# Mutational analysis of a minibinder against a DUF4279 protein

The target is a DUF4279 domain-containing protein from Alphaproteobacteria, possibly represented here by a single domain. Its binding site centres on two β-strand edges and the hydrophobic side chains between them, with helices alongside.

Target sequence: MTAAIGGFRTNRTFIGDEVNDVFWVESRHTPAMLTLCITGFDVDPTLVTKTIGFEPTSIGRIGEPSPSGRPRTFNGWWHEAEGQRLAGGKQHNDALVRILDNLKGREDRFAELRRSIRPKRVTVYGGLYVPSNQQCGVWLEPDQMKLLAACGVGWGLDLFTAD

Starting binder, 89 residues: MRRRRRRSRLRLFIEIEDDGIYIRILSRDRRPRRVTIFIEFRDDGIDIEIYNRDRPIEIYVPPEDRPRVRIEYDPEEEELIVYVRRRRR

A model of the two together, with the target as the first chain:
């Protein structure tokens, strides 16, 4: 078979021979700014700081009130880029570079994070505002992809359209 | 004429190329819609999850094939099209 071309209408689509487990996001609350999110671990968030070697902008502890007033159901560690609400494509890419600079040289520390703390999710995550009647683009270069892979860090995007 | 149907003109393109991963988004002036994408880079490949409301889609790109992949997603019609070009032998 030379190539497969087709459309899928499904909740699950696979490329390759095996089915991976569906990875669920426990929280879909979108950060206002692009944020390194480390969530779903059983130790105090200050141990994350000690492990990876730089400060969060905020932390959350199970049982404590969230900003909405509801008790938190998971421990969290967040480092957000300084920012406005939802960024456009250029602003997103610029913030991404700054956050990724915090990962450089810390590959071994993130390996320790995965081994010792084992957070459920480690992701650079944020919203992207897509202006009406425009095309918006974000991208990763090979070195950025290698850095994310070496640190075990994902890339998450919430796309919002304007009306 | 009074119509109740809603149309999203958001089109999402994810392209995996030799020189990187590109996400292109085309939006037309329509109602707000939220689509979430998570991409994980693992030793055994690239895992892409797309969430539109409560209907997650997972796409796994294995590393040994190193295919050039183009993903087109229409969240309004909930239509996913994946184009794959095999790596040369």
């Amino acid at each position: 078979m030379t190539a497969a071309i087709g459309g899928f209408r499904t909740n699950r689509t696979f490329i390759g021979d095996e089915v991976n487990d569906v990875f669920w996001v426990e929280s879909r609350h979108t950060p206002a700014m692009l944020t390194l999110c480390i969530t779903g671990f059983d130790v105090d968030p200050t141990l994350v700081t000690k492990t990876i070697g730089f400060e969060p902008t905020s932390i959350g502890r199970i049982g404590e009130p969230s900003p909405s007033g509801r008790p938190r159901t998971f421990n969290g560690w967040w480092h957000e880029a300084e920012g406005q609400r939802l960024a456009g494509g250029k602003q997103h890419n610029d913030a991404l570079v700054r956050i990724l600079d915090n990962l450089k040289g810390r590959e071994d520390r993130f390996a320790e994070l995965r081994r010792s703390i084992r957070p459920k999710r480690v992701t650079v995550y944020g919203g992207l505002y897509v202006p009406s009647n425009q095309q918006c683009g974000v991208w990763l270069e090979p070195d950025q992809m290698k850095l994310l892979a070496a640190c075990g860090v994902g890339w998450g995007l919430d796309l919002f359209t304007a009306d | 004429m009074r119509r109740r149907r809603r149309r999203s003109r958001l089109r999402l393109f994810i392209e995996i190329e030799d020189d990187g991963i590109y996400i292109r988004i085309l939006s037309r002036d329509r109602r707000p819609r939220r689509v979430t994408i998570f991409i994980e880079f693992r030793d055994d490949g690239i895992d892409i999850e797309i969430y539109n409301r409560d209907r997650p889609i997972e796409i796994y790109v294995p590393p040994e094939d190193r295919p050039r992949v183009r993903i087109e997603y229409d969240p309004e019609e909930e239509e996913l099209i994946v184009y794959v070009r095999r790596r040369r032998r």

All structures and binding effects described here are computational predictions, not measurements.

Binder strand 2 pairs with the target backbone from Asn133 to Leu140, and strand 3 pairs with target Trp155 to Thr161. Each mutant is made from the template, the best binder so far, and its mutations carry forward only if it ranks better.

## The sheet face and the paired strands

Methionine in place of Tyr51 leaves the ranking about the same. Either side chain rests against target Trp24, so this contact does not appear to need a ring. The salt bridge from binder Glu49 to target Arg121 is lost without evident cost.

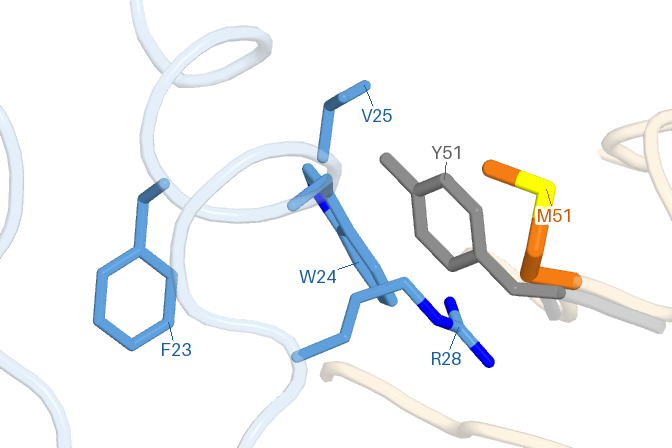
Methionine (orange) in place of Tyr51 (gray), with target Phe23, Trp24 and Arg28 (blue). Only one of the repeated predictions is pictured each time, with dashes for its possible hydrogen bonds; a bond that most other predictions lack is treated as absent in the text.

Asparagine in place of Ser27 has a large positive predicted effect, and this mutant becomes the template. Asn27 keeps serine's backbone pairing with target Asn133 and Gln134, adds hydrogen bonds to the backbone of target Val130 and Pro131, and reaches target Thr161. Its longer amide side chain probably fastens the end of strand 2 by satisfying backbone groups that serine misses.

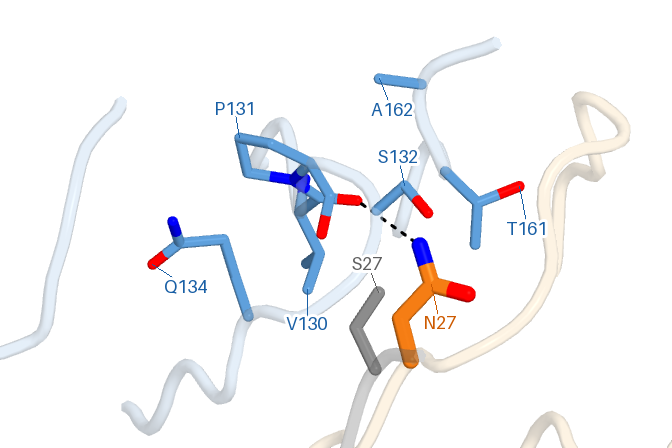
Asparagine in place of Ser27, with target Val130, Pro131 and Thr161.

A mutant with serine in place of Asn27 and lysine in place of Val84 ranks worse. Position 27 retains only its backbone pairing, while Lys84 grazes target Ala4, Ile5 and Phe8. The lost amide contacts are the likely cause, although lysine may also influence the result.

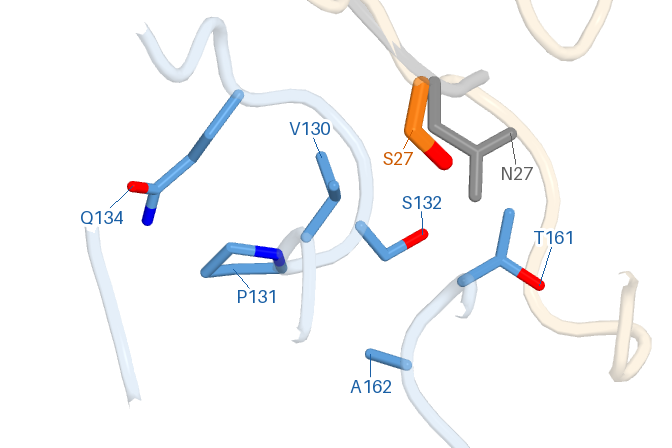
Serine in place of Asn27, with target Val130, Pro131 and Gln134.

With valine in place of Ile25 and leucine in place of Phe38, the design ranks better, and both mutations are kept. Val25 preserves the packing against target Val130 and Leu159. Phe38 lies on target Thr123, Tyr125 and Gly156, whereas leucine meets that area only lightly. Smaller side chains may let the strands settle more easily, but the contacts do not clearly explain the gain.

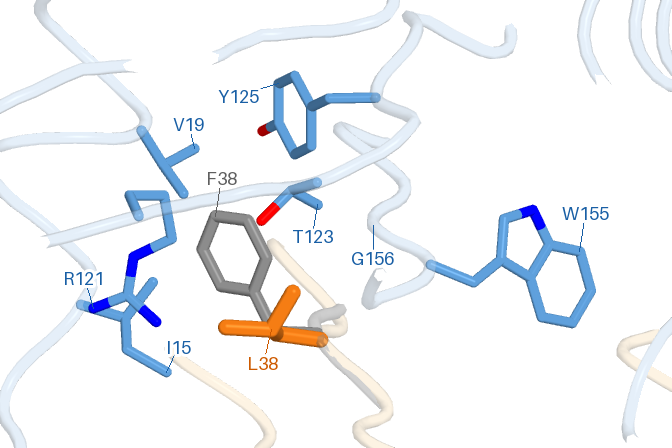
Leucine in place of Phe38, with target Thr123, Tyr125 and Gly156.

## Strand 2 and its flanking loops

Arginine in place of Pro32 has a negative predicted effect. Faint contacts with target Thr161 and Ala162 give way to a salt bridge with target Asp163, which would ordinarily seem favorable. Binder Tyr83 also leaves target Thr2, but the cause of the decline is unclear.

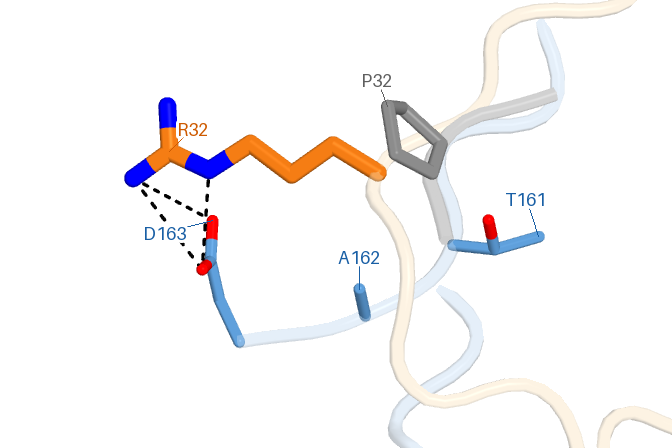
Arginine in place of Pro32, with target Thr161, Ala162 and Asp163.

The mutant combining methionine in place of both Ile23 and Ile37, valine in place of Asn27 and glutamine in place of Val84 ranks far worse. Both methionines keep their backbone pairing and find hydrophobic partners, and Gln84 only brushes target Phe8. Val27 still sits against target Val130 and Pro131 but has no side-chain group to hydrogen-bond to them. That loss plausibly contributes, though the four mutations are not separated.

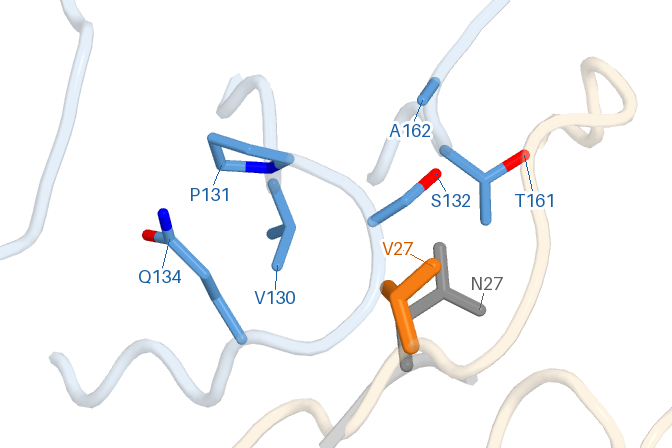
Valine in place of Asn27, with target Val130, Pro131 and Ser132.

For valine in place of Ile21 with leucine in place of Val25, the predicted effect is strongly negative. Position 21 still contacts target Met145, and position 25 target Val130 and Leu159, yet the binder shifts on the target. The fit may depend on side-chain length at 21, on the β-branching shared by isoleucine and valine at 25, or on both.

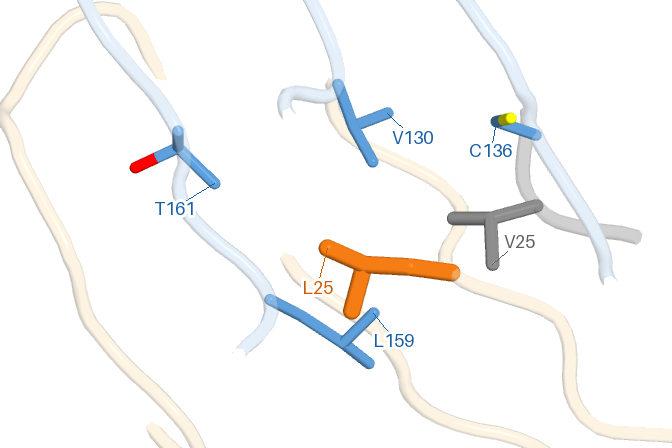
Leucine in place of Val25, with target Val130, Cys136 and Leu159.

Asparagine in place of Asp19, together with glutamate in place of Arg28, ranks worse. Both loop positions remain peripheral, 19 near target Pro142 and 28 near target Asn133. The charge reversal at 28 is the larger chemical change, but these light contacts offer no clear explanation.

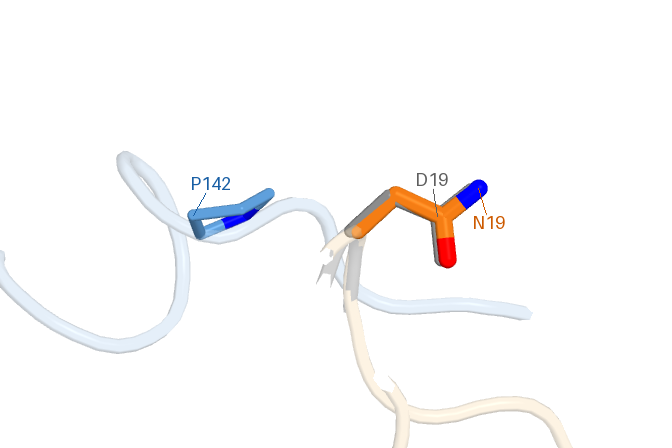
Asparagine in place of Asp19, with target Pro142.

## Strand 3 and the outer contacts

A mutant carrying serine in place of Arg34, tyrosine in place of Glu49, isoleucine in place of Glu58 and tryptophan in place of Tyr83 ranks far worse. It cannot be placed reliably on the target, so its contacts are unknown. In the template, Arg34 hydrogen-bonds to target Asn20 and forms a salt bridge with target Asp158, while Glu58 lies against target Arg9. Removing these complementary charges may be part of the problem.

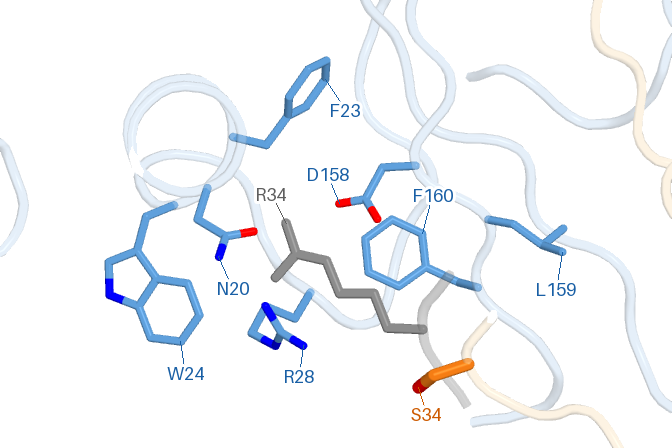
Serine in place of Arg34, overlaid on the template's pose, with target Asn20, Asp158 and Phe160.

The predicted effect is positive for alanine in place of Asp29, isoleucine in place of Thr36 and phenylalanine in place of Tyr60, and all three enter the template. Position 36 trades a hydrogen bond to target Asp158 for packing against it. Ala29 loses a backbone hydrogen bond to target Ser132, and Phe60 skims target Gly7 and Arg9. Isoleucine's preference for strands may help, but no single mutation can be credited.

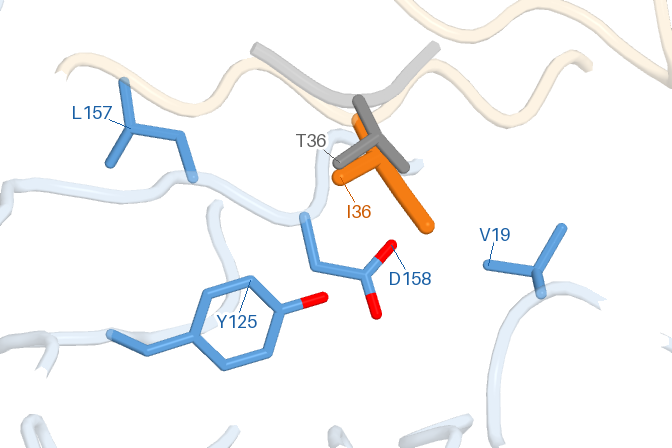
Isoleucine in place of Thr36, with target Val19, Tyr125 and Asp158.

Isoleucine in place of Leu26, glutamate in place of Arg55, valine in place of Pro56 and glycine in place of Pro67 together rank better and are carried forward. Position 26 stays against target Gln135, position 67 has no lasting contact, and binder Ala29 regains the bond to target Ser132. Glu55 comes lightly up to target Arg12, and Val56 exchanges packing on target Phe14 for glancing contacts with target Asn11 and Thr13. Better charge matching, or a more regular strand 5 without proline, could account for the gain.

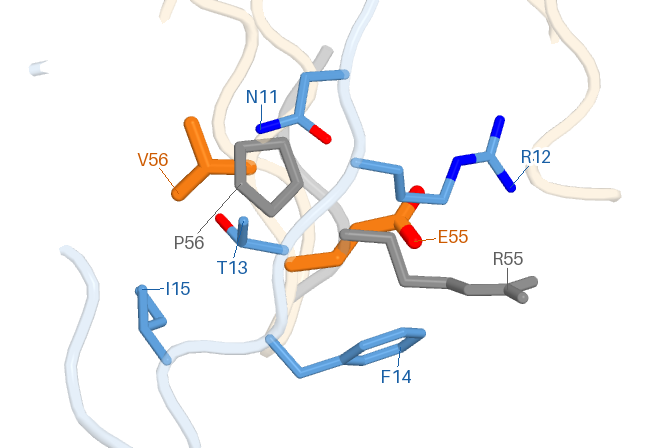
Valine in place of Pro56 and glutamate in place of Arg55, with target Asn11 through Ile15.

Phenylalanine in place of Arg33 is predicted to be neutral. Backbone pairing with target Thr161 persists, and the ring lies along target Leu159, Phe160 and Thr161. Nearby losses, including the hydrogen bond from binder Arg34 to target Asn20, may offset the added packing.

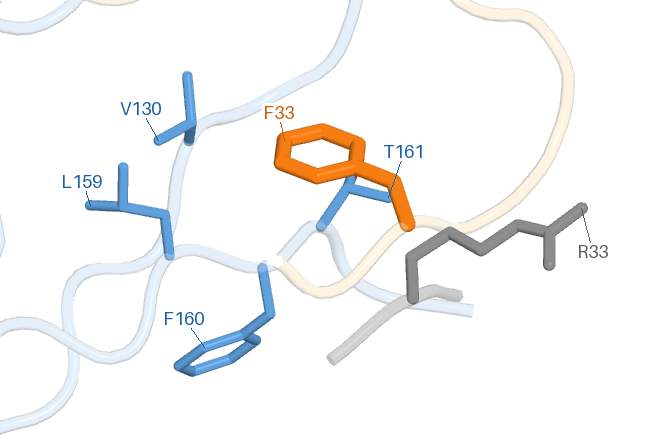
Phenylalanine in place of Arg33, with target Leu159, Phe160 and Thr161.

Serine in place of Leu10, lysine in place of Ile39 and aspartate in place of Glu49 have a large negative predicted effect. No dependable bound arrangement emerges. In the template, these positions respectively touch target Thr161, pack against target Trp155 and form a salt bridge with target Arg121. A charge in the hydrophobic space at 39 is probably costly, though the two shortened side chains may also matter.

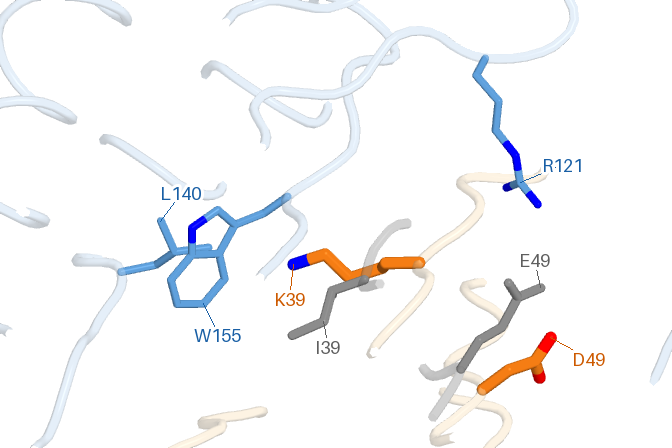
Lysine in place of Ile39 and aspartate in place of Glu49, overlaid on the template's pose, with target Arg121, Leu140 and Trp155.

## The loops and the hydrophobic centre

The ranking hardly moves with aspartate in place of Glu17, asparagine in place of Asp19 and arginine in place of Pro32. Position 17 has no stable target partner, position 19 remains marginal, and Arg32 merely skirts target Phe160 to Ala162, without the earlier salt bridge. The penalty for arginine at 32 therefore seems to depend on the surrounding sequence.

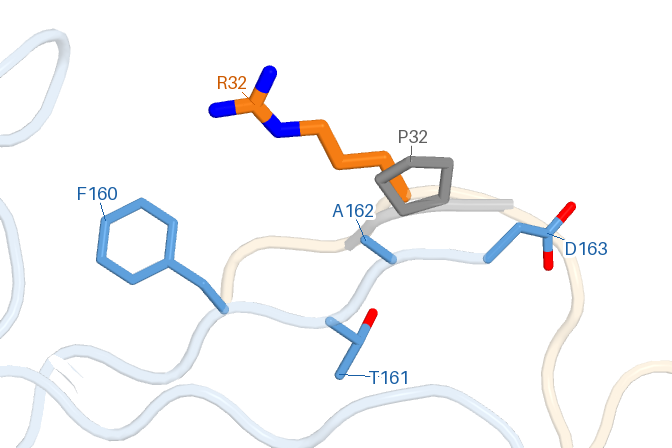
Arginine in place of Pro32, with target Phe160 through Asp163.

With threonine in place of Arg24, asparagine in place of Arg28, arginine in place of Val35 and glutamine in place of Glu78, the mutant ranks far worse. Positions 24, 28 and 78 have little or no target contact either way. Arg35 gains a salt bridge with target Asp158 but gives up valine's backbone pairing and packing with target Leu159. The binder shifts, and its Ile23 parts from target Trp155 and Leu157, suggesting that an ion pair cannot replace the hydrophobic fit.

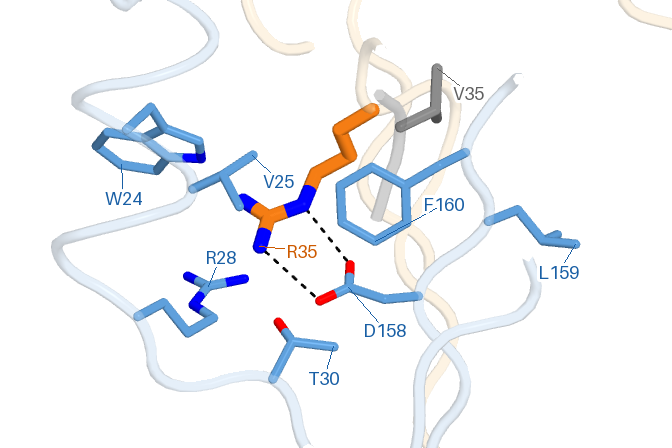
Arginine in place of Val35, with target Asp158, Leu159 and Phe160.

The predicted effect of phenylalanine in place of Tyr22, lysine in place of Ile23, phenylalanine in place of Pro32 and tyrosine in place of Val35 is strongly negative. The binder docks differently: position 22 moves from target Trp139 to Phe14, and position 35 from target Leu159 to Leu140 and Met145. Lys23 keeps none of isoleucine's contacts with target Val138, Trp155 and Leu157. Charge at 23 and bulk at 35 are both plausible obstacles to the original pairing.

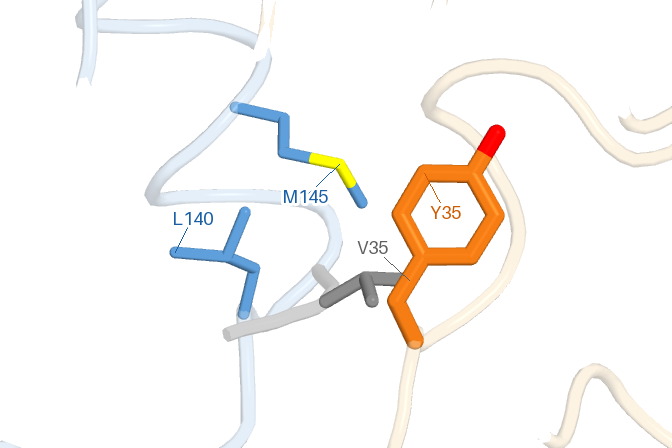
Tyrosine in place of Val35, with the template overlaid on the mutant's pose and target Leu140 and Met145 drawn.

Glycine in place of Asp54 makes no appreciable difference to the ranking. Either residue has only slight contact around target Thr13, so the acidic side chain appears dispensable.

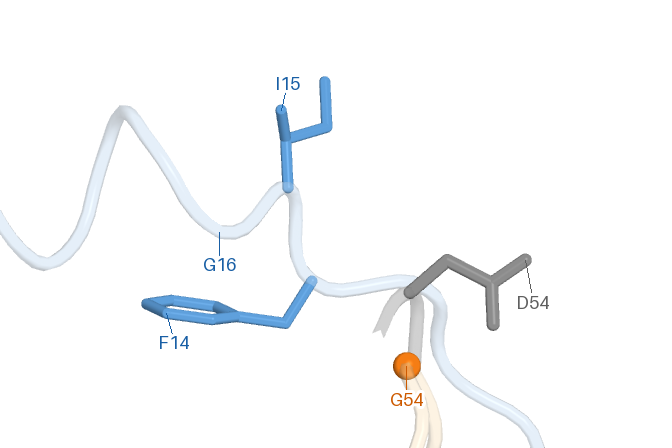
Glycine in place of Asp54, with target Phe14, Ile15 and Gly16.

Asparagine in place of Asp19 with proline in place of Arg86 ranks about level with the template. Position 19 still grazes target Leu140 to Pro142, and position 86 has no persistent contact. This tolerance of Asn19 hints that Glu28 causes the earlier decline of that pair, although the templates differ.

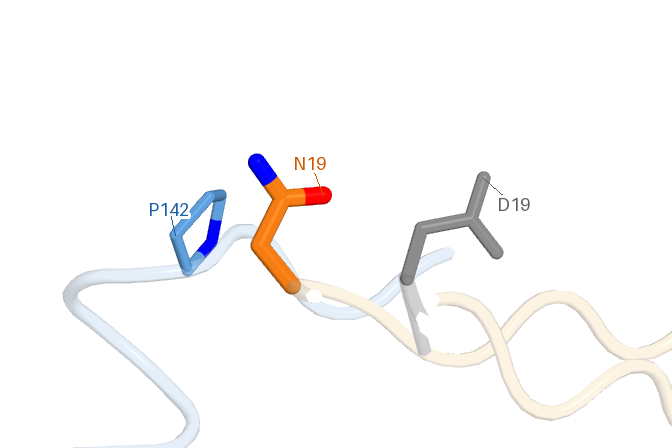
Asparagine in place of Asp19, beside target Pro142.

## The interface as a whole

The best design is the mutant that introduces Ile26, Glu55, Val56 and Gly67, and it inherits Val25, Asn27, Ala29, Ile36, Leu38 and Phe60. It ranks far better than the starting binder, and its interface is predicted with confidence.

Final sequence: MRRRRRRSRLRLFIEIEDDGIYIRVINRARRPRRVIILIEFRDDGIDIEIYNRDEVIEIFVPPEDRGRVRIEYDPEEEELIVYVRRRRR

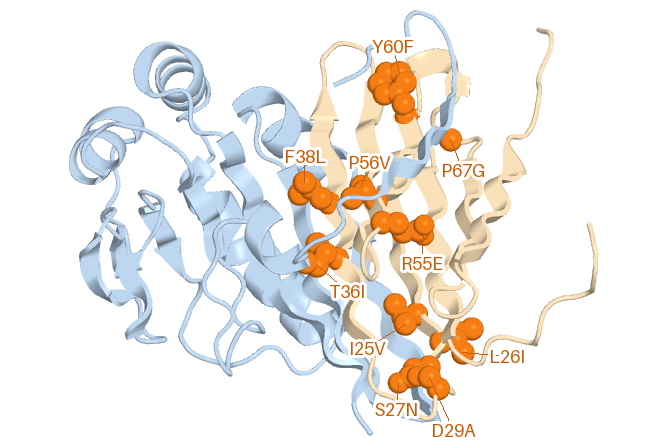
The final complex, with the target pale blue, the binder pale orange and side chains that differ from the start as orange spheres.

The predictions favor a binder that pairs with both target strand edges and fills the space between them with β-branched hydrophobic side chains. Binder Ile21, Ile23, Val25, Val35 and Ile39 cover target Val130, Leu140, Met145, Trp155, Leu157 and Leu159. Binder Phe41, never varied, extends this patch to target Leu148 and Ala149. The clearest single preference is asparagine at binder position 27, which hydrogen-bonds to the target backbone.

Around this centre, the favored design matches charges, with binder Arg34 facing target Asp158, binder Glu40 and Glu49 facing target Arg121, and binder Glu58 facing target Arg9. Binder positions 19, 33, 51 and 54 appear to tolerate the replacements tried.

The predictions argue against losing Asn27, placing charge at binder positions 23, 35 or 39, enlarging 35, reshaping 21 and 25 together, or stripping the surrounding charges, though these warnings rest mostly on combined mutations. An extra salt bridge or more packing does not by itself ensure better predicted binding.